User: The target is a sulfatase-modifying factor enzyme-like domain-containing protein from Gammaproteobacteria.

Target sequence: MNVSWDEATAYTKWLSRQTGHKYRLPAEDEWEYAARAGTETSYWWGNEVSSNRANCDGCGSQWDYKQTAPVGSFSPNPWGLYDTAGNVWEWTCSVYEMEYEGAEQRCVHKKENSHNHLFTLRGGSWADKTDVVRSASRVGWTRLGYDKDGGFRLVRE

Starting binder: RPPYGVRFRVEPPDEGAPVRPSPAQKALHRRIQALIERELDRLSADEFVARLRDLAARGPPDAVVTVRRDPGTGNVEIVVRLLPPQ

Computed backbone of the complex, before any changes:
Amino acid sequence: MNVSWDEATAYTKWLSRQTGHKYRLPAEDEWEYAARAGTETSYWWGNEVSSNRANCDGCGSQWDYKQTAPVGSFSPNPWGLYDTAGNVWEWTCSVYEMEYEGAEQRCVHKKENSHNHLFTLRGGSWADKTDVVRSASRVGWTRLGYDKDGGFRLVRE
Amino acid sequence: RPPYGVRFRVEPPDEGAPVRPSPAQKALHRRIQALIERELDRLSADEFVARLRDLAARGPPDAVVTVRRDPGTGNVEIVVRLLPPQ
Repeated sequence: MNVSWDEATAYTKWLSRQTGHKYRLPAEDEWEYAARAGTETSYWWGNEVSSNRANCDGCGSQWDYKQTAPVGSFSPNPWGLYDTAGNVWEWTCSVYEMEYEGAEQRCVHKKENSHNHLFTLRGGSWADKTDVVRSASRVGWTRLGYDKDGGFRLVRE
Repeated sequence: RPPYGVRFRVEPPDEGAPVRPSPAQKALHRRIQALIERELDRLSADEFVARLRDLAARGPPDAVVTVRRDPGTGNVEIVVRLLPPQ
């Protein structure tokens, strides 16, 4: 989904009003925790990328380096989550820091004053190589940035 | 407001090793991040890339900076690859 951080955040607020449930973007550490599903390996399925486990450049899917794959094209992780490796980078509500100094555990809900602040995305995308789609991989994007290889998922509180 | 976005990430050494940067590598990362956050609004994409490349040329030899412009979106992608210590 081709959305900026601001747009993804606005969607969670809108959905919360529509449903009466509290939705938000995950914090960075929440995202990684769910993606790993209890593992410490490079990918939730092991340390080797294998073939056709995910959508990325070199992952062996029919969409490699071309486009997103439909949801459900690959097996979910042991906790039932789909596409936690590859397909699209996913926004978190955490400000990007090079090292884990606490921001990865915090969720920013209010607008920042500068559109140049970097927010963390996780998971990698269809356009990235196999090492970029590991559970530990991270990128910072400016909050107004967007592209075809970025999206998000929700947390319901 | 610039019409483009910036992506910034770090690659560990080969084989998916954890990111464990030296102080010089951390300093380079901080300078790049400060350039993005403080000066992007005042620079065209070409000026930003030129400033970034100049900053990278002064960085440690064990951090390789790759900069790419997406021709379709105009977004700038910055990757800092950390090399093993000498």

Model: All structures and binding effects here are computational predictions, not experimental measurements.

User: In the first round, binder Arg1 grazes target Leu144, while strand residue Arg7 packs on target Trp141 and salt-bridges Asp147 and Asp149. How would Arg1Gln + Arg7Ala change engagement?

Model: It strengthens predicted engagement, becoming the running best. Gln1 packs on target Leu144 and Ala7 on Tyr146. Those salt bridges seem dispensable, though neither swap can be credited alone.

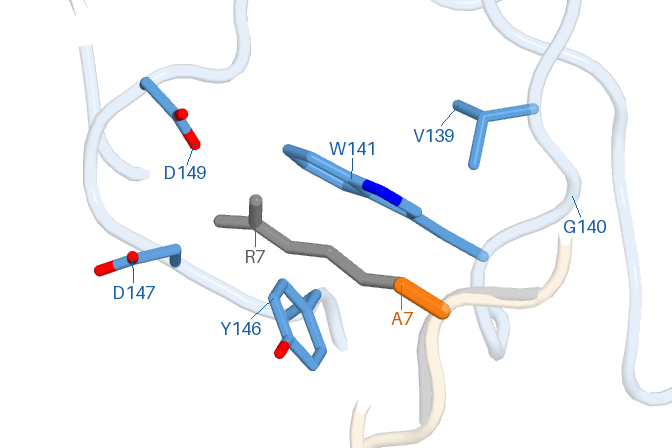
Arg7Ala near target Trp141, Tyr146, Asp147 and Asp149, with the old side chain gray, the new orange and target residues blue. Throughout, dashed lines are the polar contacts of just the one model drawn; the text counts only contacts that most of the models share.

User: Binder Ala7 touches target Tyr146, helix residue His29 touches target Met98, and Val64 has no steady contact. Would you expect Ala7Arg + His29Phe + Val64Gly to help?

Model: Yes, it should help, and becomes the running best. Arg7 regains target Trp141 and Asp149 and hydrogen-bonds to Gly145's backbone. Phe29 spreads across target Tyr96, Glu97, Met98 and Leu118. That largely hydrophobic patch plausibly suits phenylalanine, but the swaps aren't separated.

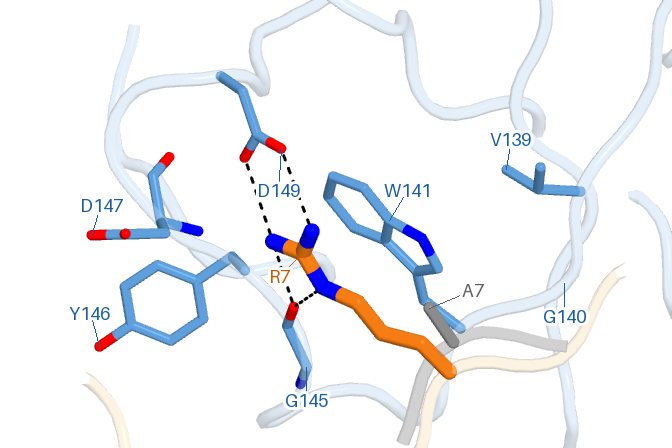
Ala7Arg near target Trp141, Gly145 and Asp149.

User: Binder Arg9 packs on target Val139, Pro21 on Met98 and Glu99, and Ile36 on Asn116 and Leu118. Does Arg9Leu + Pro21Tyr + Ile36His make binding less effective?

Model: Yes, far less effective in the prediction. No reliable binding arrangement emerges, so contacts can't identify the cause.

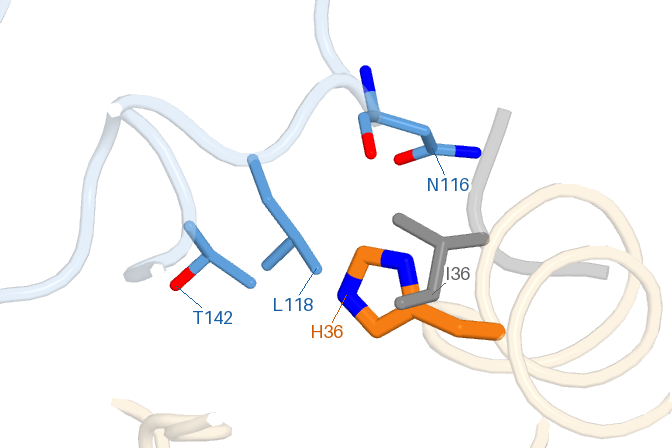
Ile36His near target Asn116, Leu118 and Thr142.

User: Binder loop residue Tyr4 only brushes target Leu144. Tell me whether Tyr4Asp gains or loses affinity.

Model: It loses much predicted affinity. Asp4 skims target Leu144 and Gly145, and binder Arg7 loses its hydrogen bond to Gly145. Negative charge may be unwelcome here, but the contacts explain little.

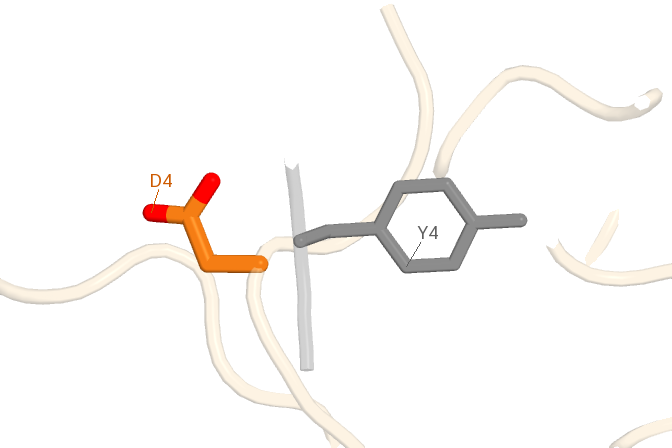
Tyr4Asp, with no target residue close enough to draw.

User: Binder Arg7 contacts target Trp141, Gly145 and Asp149, while Leu82 grazes target Met98. What happens to binding with Arg7Asn + Leu82Tyr?

Model: Predicted binding stays about level, and the running best stands. Asn7 keeps only target Trp141, and Tyr82 has no steady partner. Arginine again looks optional, although new contacts, including binder Phe8 with target Met98, may compensate.

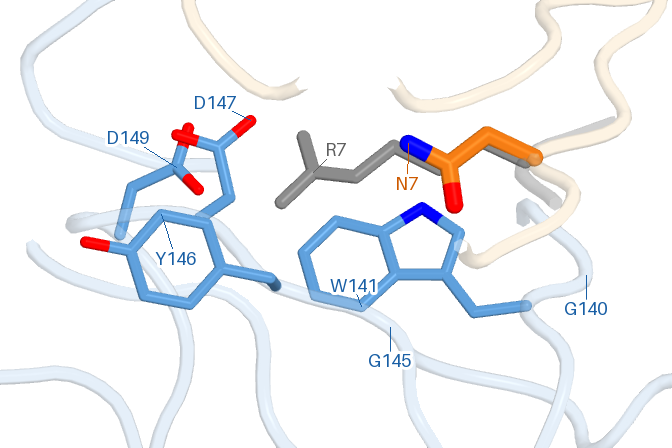
Arg7Asn near target Trp141, Gly145 and Asp149.

User: Binder Tyr4 brushes target Leu144, and loop residue Glu15 lies against like-charged target Asp131. How would Tyr4Phe + Glu15Gln change engagement?

Model: It weakens predicted engagement. Gln15 packs on target Asp131 and Arg134, but Phe4 makes no steady contact, and binder Phe29 loses target Glu97 and Leu118. Any relief from charge repulsion apparently falls short.

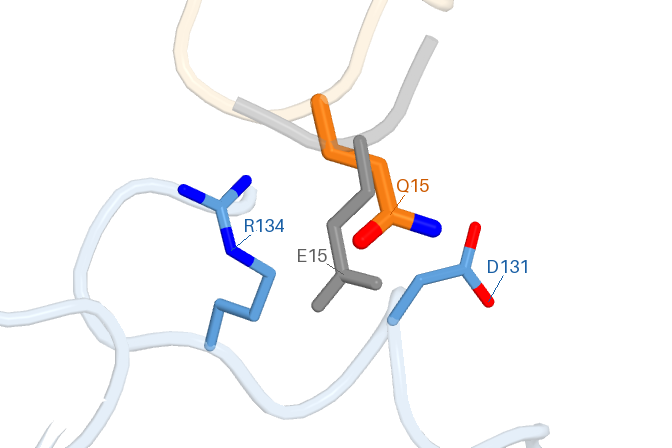
Glu15Gln near target Asp131 and Arg134, with the old binder overlaid on the new pose.

User: Binder Gly5, just before the first strand, lightly touches target Thr142, Leu144 and Gly145. Would you expect Gly5Asn to help?

Model: No, it should hinder engagement. Asn5 hydrogen-bonds to target Thr142 and Gly145's backbone, but binder Arg7 loses its own bond to Gly145. Glycine's small size or flexibility may matter more than added bonds.

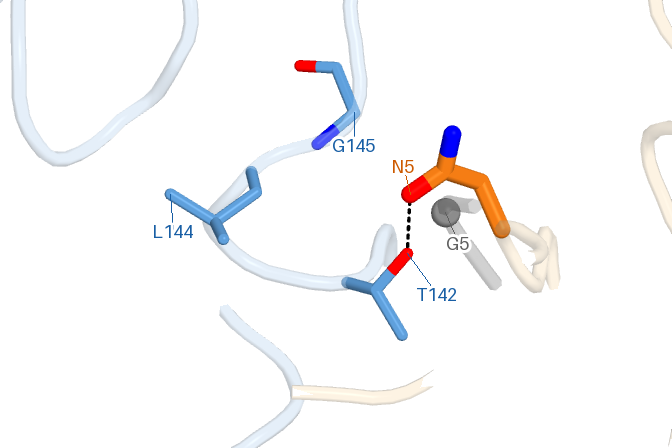
Gly5Asn near target Thr142, Leu144 and Gly145.

User: Binder Phe8 packs on target Tyr96 and Leu118 and pairs backbones with Gly140. With Gly5 still skimming the target's Gly145 loop, does Gly5Arg + Phe8Leu make binding less effective?

Model: Yes, less effective as modelled. Leu8 keeps those partners and Arg5 packs on target Gly145, but binder Val6 stops packing on target Thr142. Crowding at position 5 or leucine's smaller surface could be responsible.

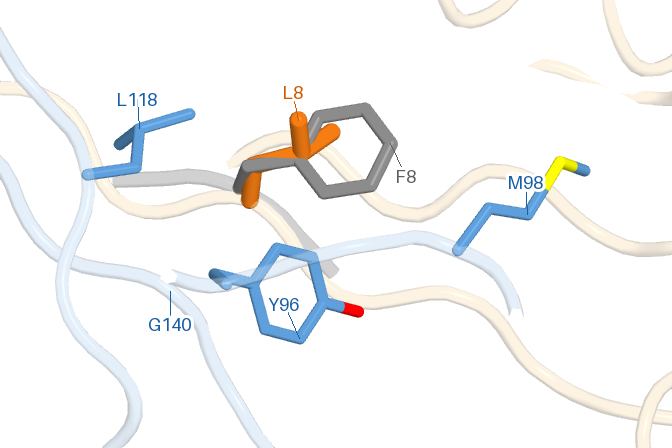
Phe8Leu near target Tyr96, Met98, Leu118 and Gly140.

User: Binder strand residue Val6 packs on target Thr142 and hydrogen-bonds to it through the backbone. Tell me whether Val6Thr gains or loses affinity.

Model: Predicted affinity drops sharply. Thr6 keeps the hydrogen bonds but loses the packing, and binder Phe8 leaves target Tyr96. The swap replaces just a methyl with a hydroxyl, suggesting this spot needs a nonpolar surface.

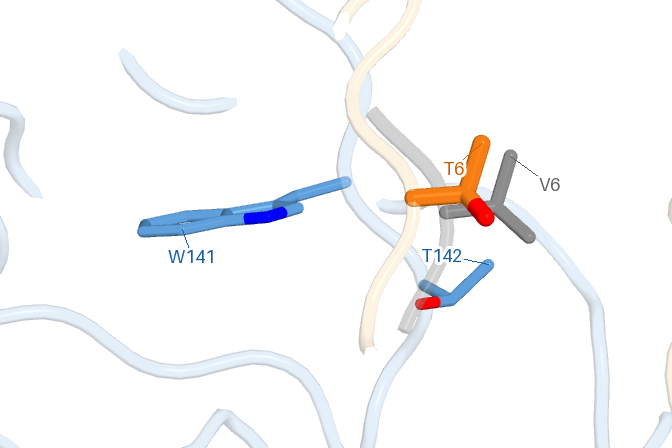
Val6Thr near target Trp141 and Thr142.

User: On the binder's helix, Lys26 salt-bridges target Glu99, and Phe29 covers target Tyr96, Glu97, Met98 and Leu118. What happens to binding with Lys26Pro + Phe29Met?

Model: Predicted binding decreases greatly, and the binder shifts position. Pro26 only grazes target Met98, which is also Met29's sole partner. Losing the bridge and the ring probably hurts, and proline may distort the helix.

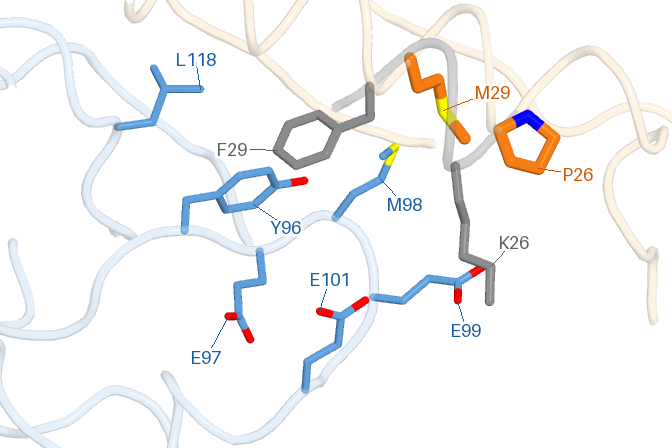
Lys26Pro + Phe29Met near target Tyr96, Met98, Glu99 and Leu118.

User: Binder Gly5 brushes target Gly145, while Asn75, on the third strand, packs there and hydrogen-bonds to its backbone. How would Gly5Arg + Asn75Glu change engagement?

Model: It greatly weakens predicted engagement. Arg5 gains salt bridges to target Asp147 and Asp149, but Glu75 gives up Gly145 and sits near Asp147. Repulsion there may compound the cost of replacing glycine.

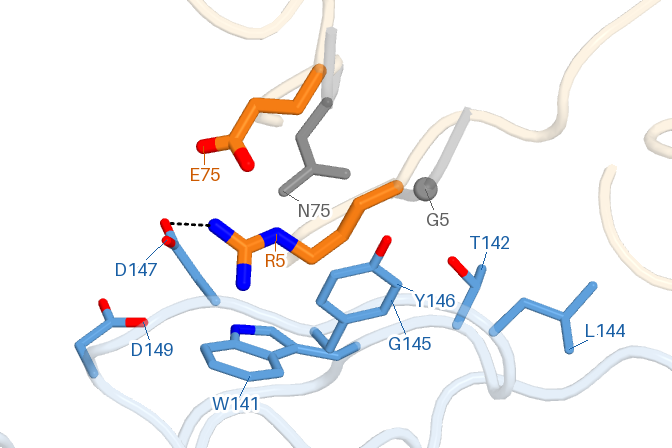
Gly5Arg + Asn75Glu near target Gly145, Asp147 and Asp149.

User: Binder Gly5 skims the target's Gly145 loop, Arg7 holds Trp141, Gly145 and Asp149, and Leu40 packs on target Asn116. Would you expect Gly5Met + Arg7Asn + Leu40Gln to help?

Model: No, it should hinder engagement severely. The binder moves, Met5 and Asn7 hardly reach the target, and Gln40 has no steady contact. Asn7 was tolerated earlier, so suspicion falls on the other swaps or the combination.

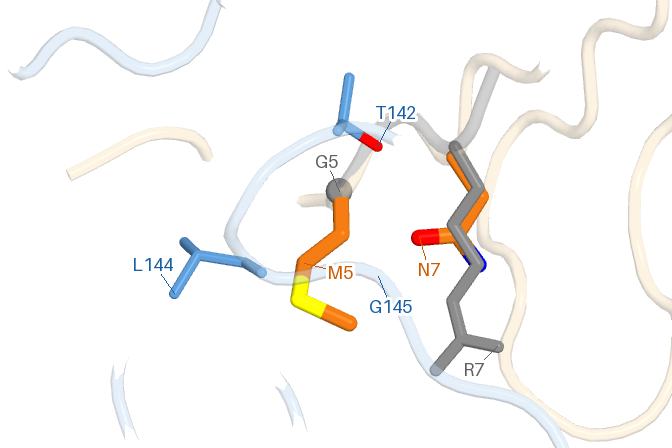
Gly5Met + Arg7Asn near target Thr142, Leu144 and Gly145, with the old binder overlaid on the new pose.

User: Binder Lys26 pairs with target Glu99, Phe29 covers the Met98 patch, and Asp41 hydrogen-bonds to target Asn116. Does Lys26Glu + Phe29Tyr + Asp41Ser make binding less effective?

Model: Yes, it is predicted to be less effective. Glu26 faces like-charged target Glu99, and Ser41 loses Asn116. Tyr29 keeps most packing and hydrogen-bonds to target Tyr96's backbone. Charge reversal is a plausible cause, though not isolated.

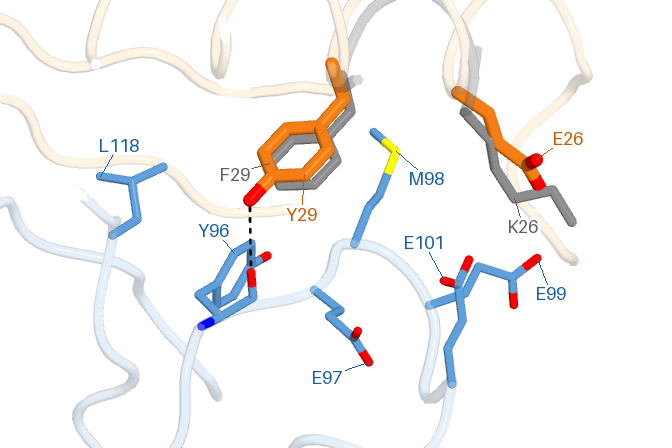
Lys26Glu + Phe29Tyr near target Tyr96, Met98, Glu99 and Leu118.

User: Binder Phe8 rests on target Tyr96 and Leu118. Tell me whether Phe8Trp gains or loses affinity.

Model: It loses a great deal of predicted affinity. Trp8 adds target Met98, but binder Phe29 loses target Tyr96 and Glu97. The larger ring probably crowds its neighbor off their shared patch.

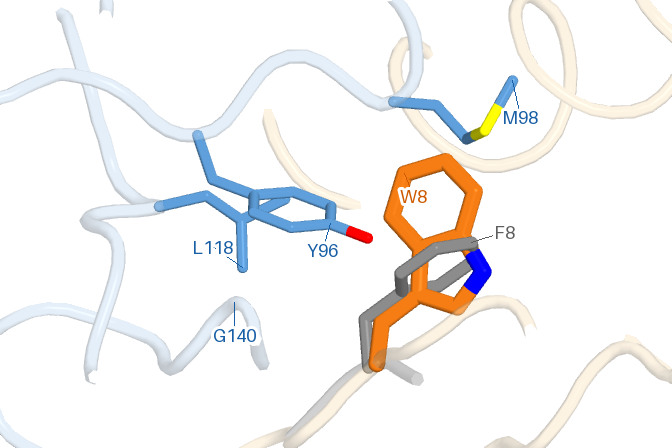
Phe8Trp near target Tyr96, Met98, Leu118 and Gly140.

User: Binder Phe8 packs on target Tyr96 and Leu118, Ile36 on Asn116 and Leu118, and Asp41 bonds to Asn116. What happens to binding with Phe8Gly + Ile36Gln + Asp41Glu?

Model: Computed binding falls steeply. Gly8 keeps only backbone pairing with target Gly140. Gln36 hydrogen-bonds to target Asn116 but leaves Leu118, and Glu41 just grazes His115 and Asn116. The new polar bonds probably can't replace the hydrophobic packing.

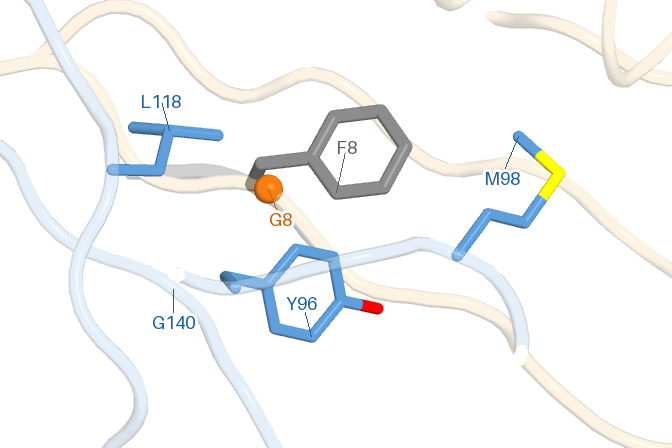
Phe8Gly near target Tyr96, Leu118 and Gly140.

User: Binder Gly5 skims the target's Gly145 loop, Glu15 lies against target Asp131, and Glu37 hydrogen-bonds to target His117. How would Gly5Glu + Glu15Val + Glu37Asp change engagement?

Model: It weakens predicted engagement markedly. Glu5 bonds to target Thr142 and Gly145, Val15 grazes Arg134, and Asp37 trades His117 for a backbone bond to Asn116. The binder shifts, and its Lys26 loses the bridge to target Glu99. This fits a preference for Gly5 without proving it.

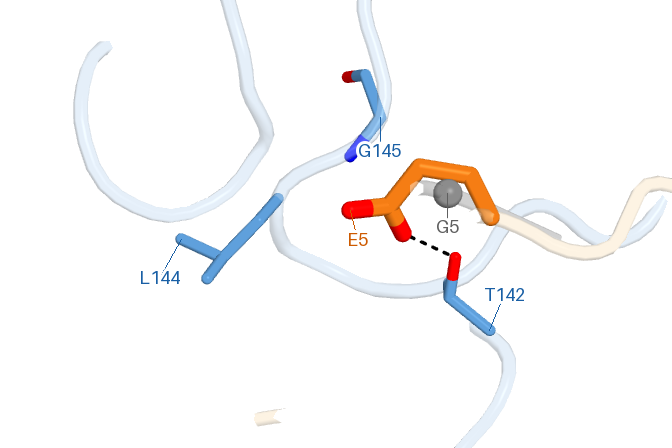
Gly5Glu near target Thr142, Leu144 and Gly145.

User: Binder loop residue Pro12 has no steady target contact. Would you expect Pro12Gln to help?

Model: Yes, it should help, and becomes the running best. Gln12 has no steady contact either, but binder Glu15 leaves target Asp131, Arg20 salt-bridges Glu99, and Phe8 reaches Met98 as Val10 leaves it. Removing proline may let the loop settle differently. Similar changes appeared in weaker variants, so this explanation is tentative.

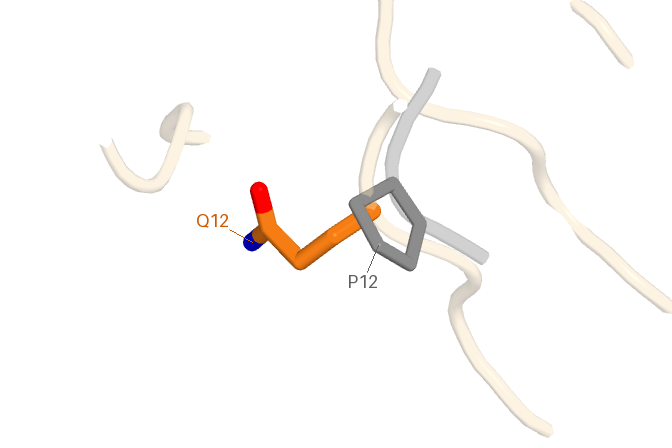
Pro12Gln, with no target residue close enough to draw.

User: Which design is best overall?

Model: The one carrying Arg1Gln + Pro12Gln + His29Phe + Val64Gly, with Arg7 restored. Its modelled interface is confident, and its predicted binding is far better than the start's.

Final binder: QPPYGVRFRVEQPDEGAPVRPSPAQKALFRRIQALIERELDRLSADEFVARLRDLAARGPPDAGVTVRRDPGTGNVEIVVRLLPPQ

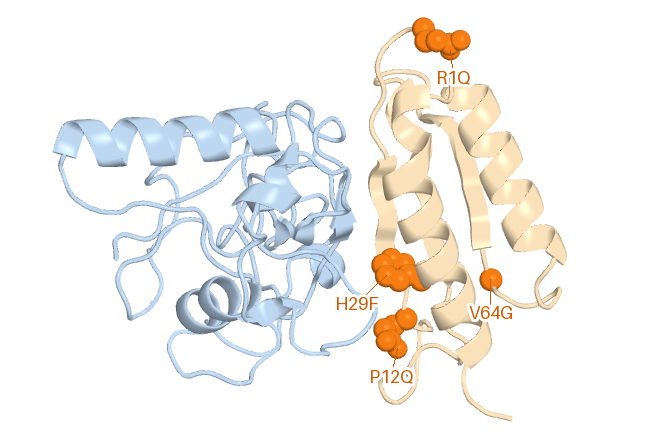
The final complex, with the target pale blue, the binder pale orange and side chains differing from the start as orange spheres.

User: What does this target want from a binder?

Model: The predictions favor a strand pairing with target Gly140 and Thr142, with nonpolar Val6 against Thr142, and binder Phe8 and Phe29 sharing target Tyr96, Met98 and Leu118. Binder position 7 is more forgiving, while the flanking loops do best with Tyr4, Gly5 and Gln12.

Mostly from combined swaps, they also favor positive Lys26 and Arg20 near target Glu99, hydrophobic Ile36 and Leu40 near target Asn116 and Thr142, and hydrogen bonds from binder Glu37, Asp41 and Asn75 to target His117, Asn116 and Gly145, respectively.

They argue against a side chain at binder position 5, a hydroxyl at 6, resizing Phe8, proline at 26, and negative charge at 4, 26 or 75. Extra hydrogen bonds or salt bridges seem a poor trade for disturbed packing.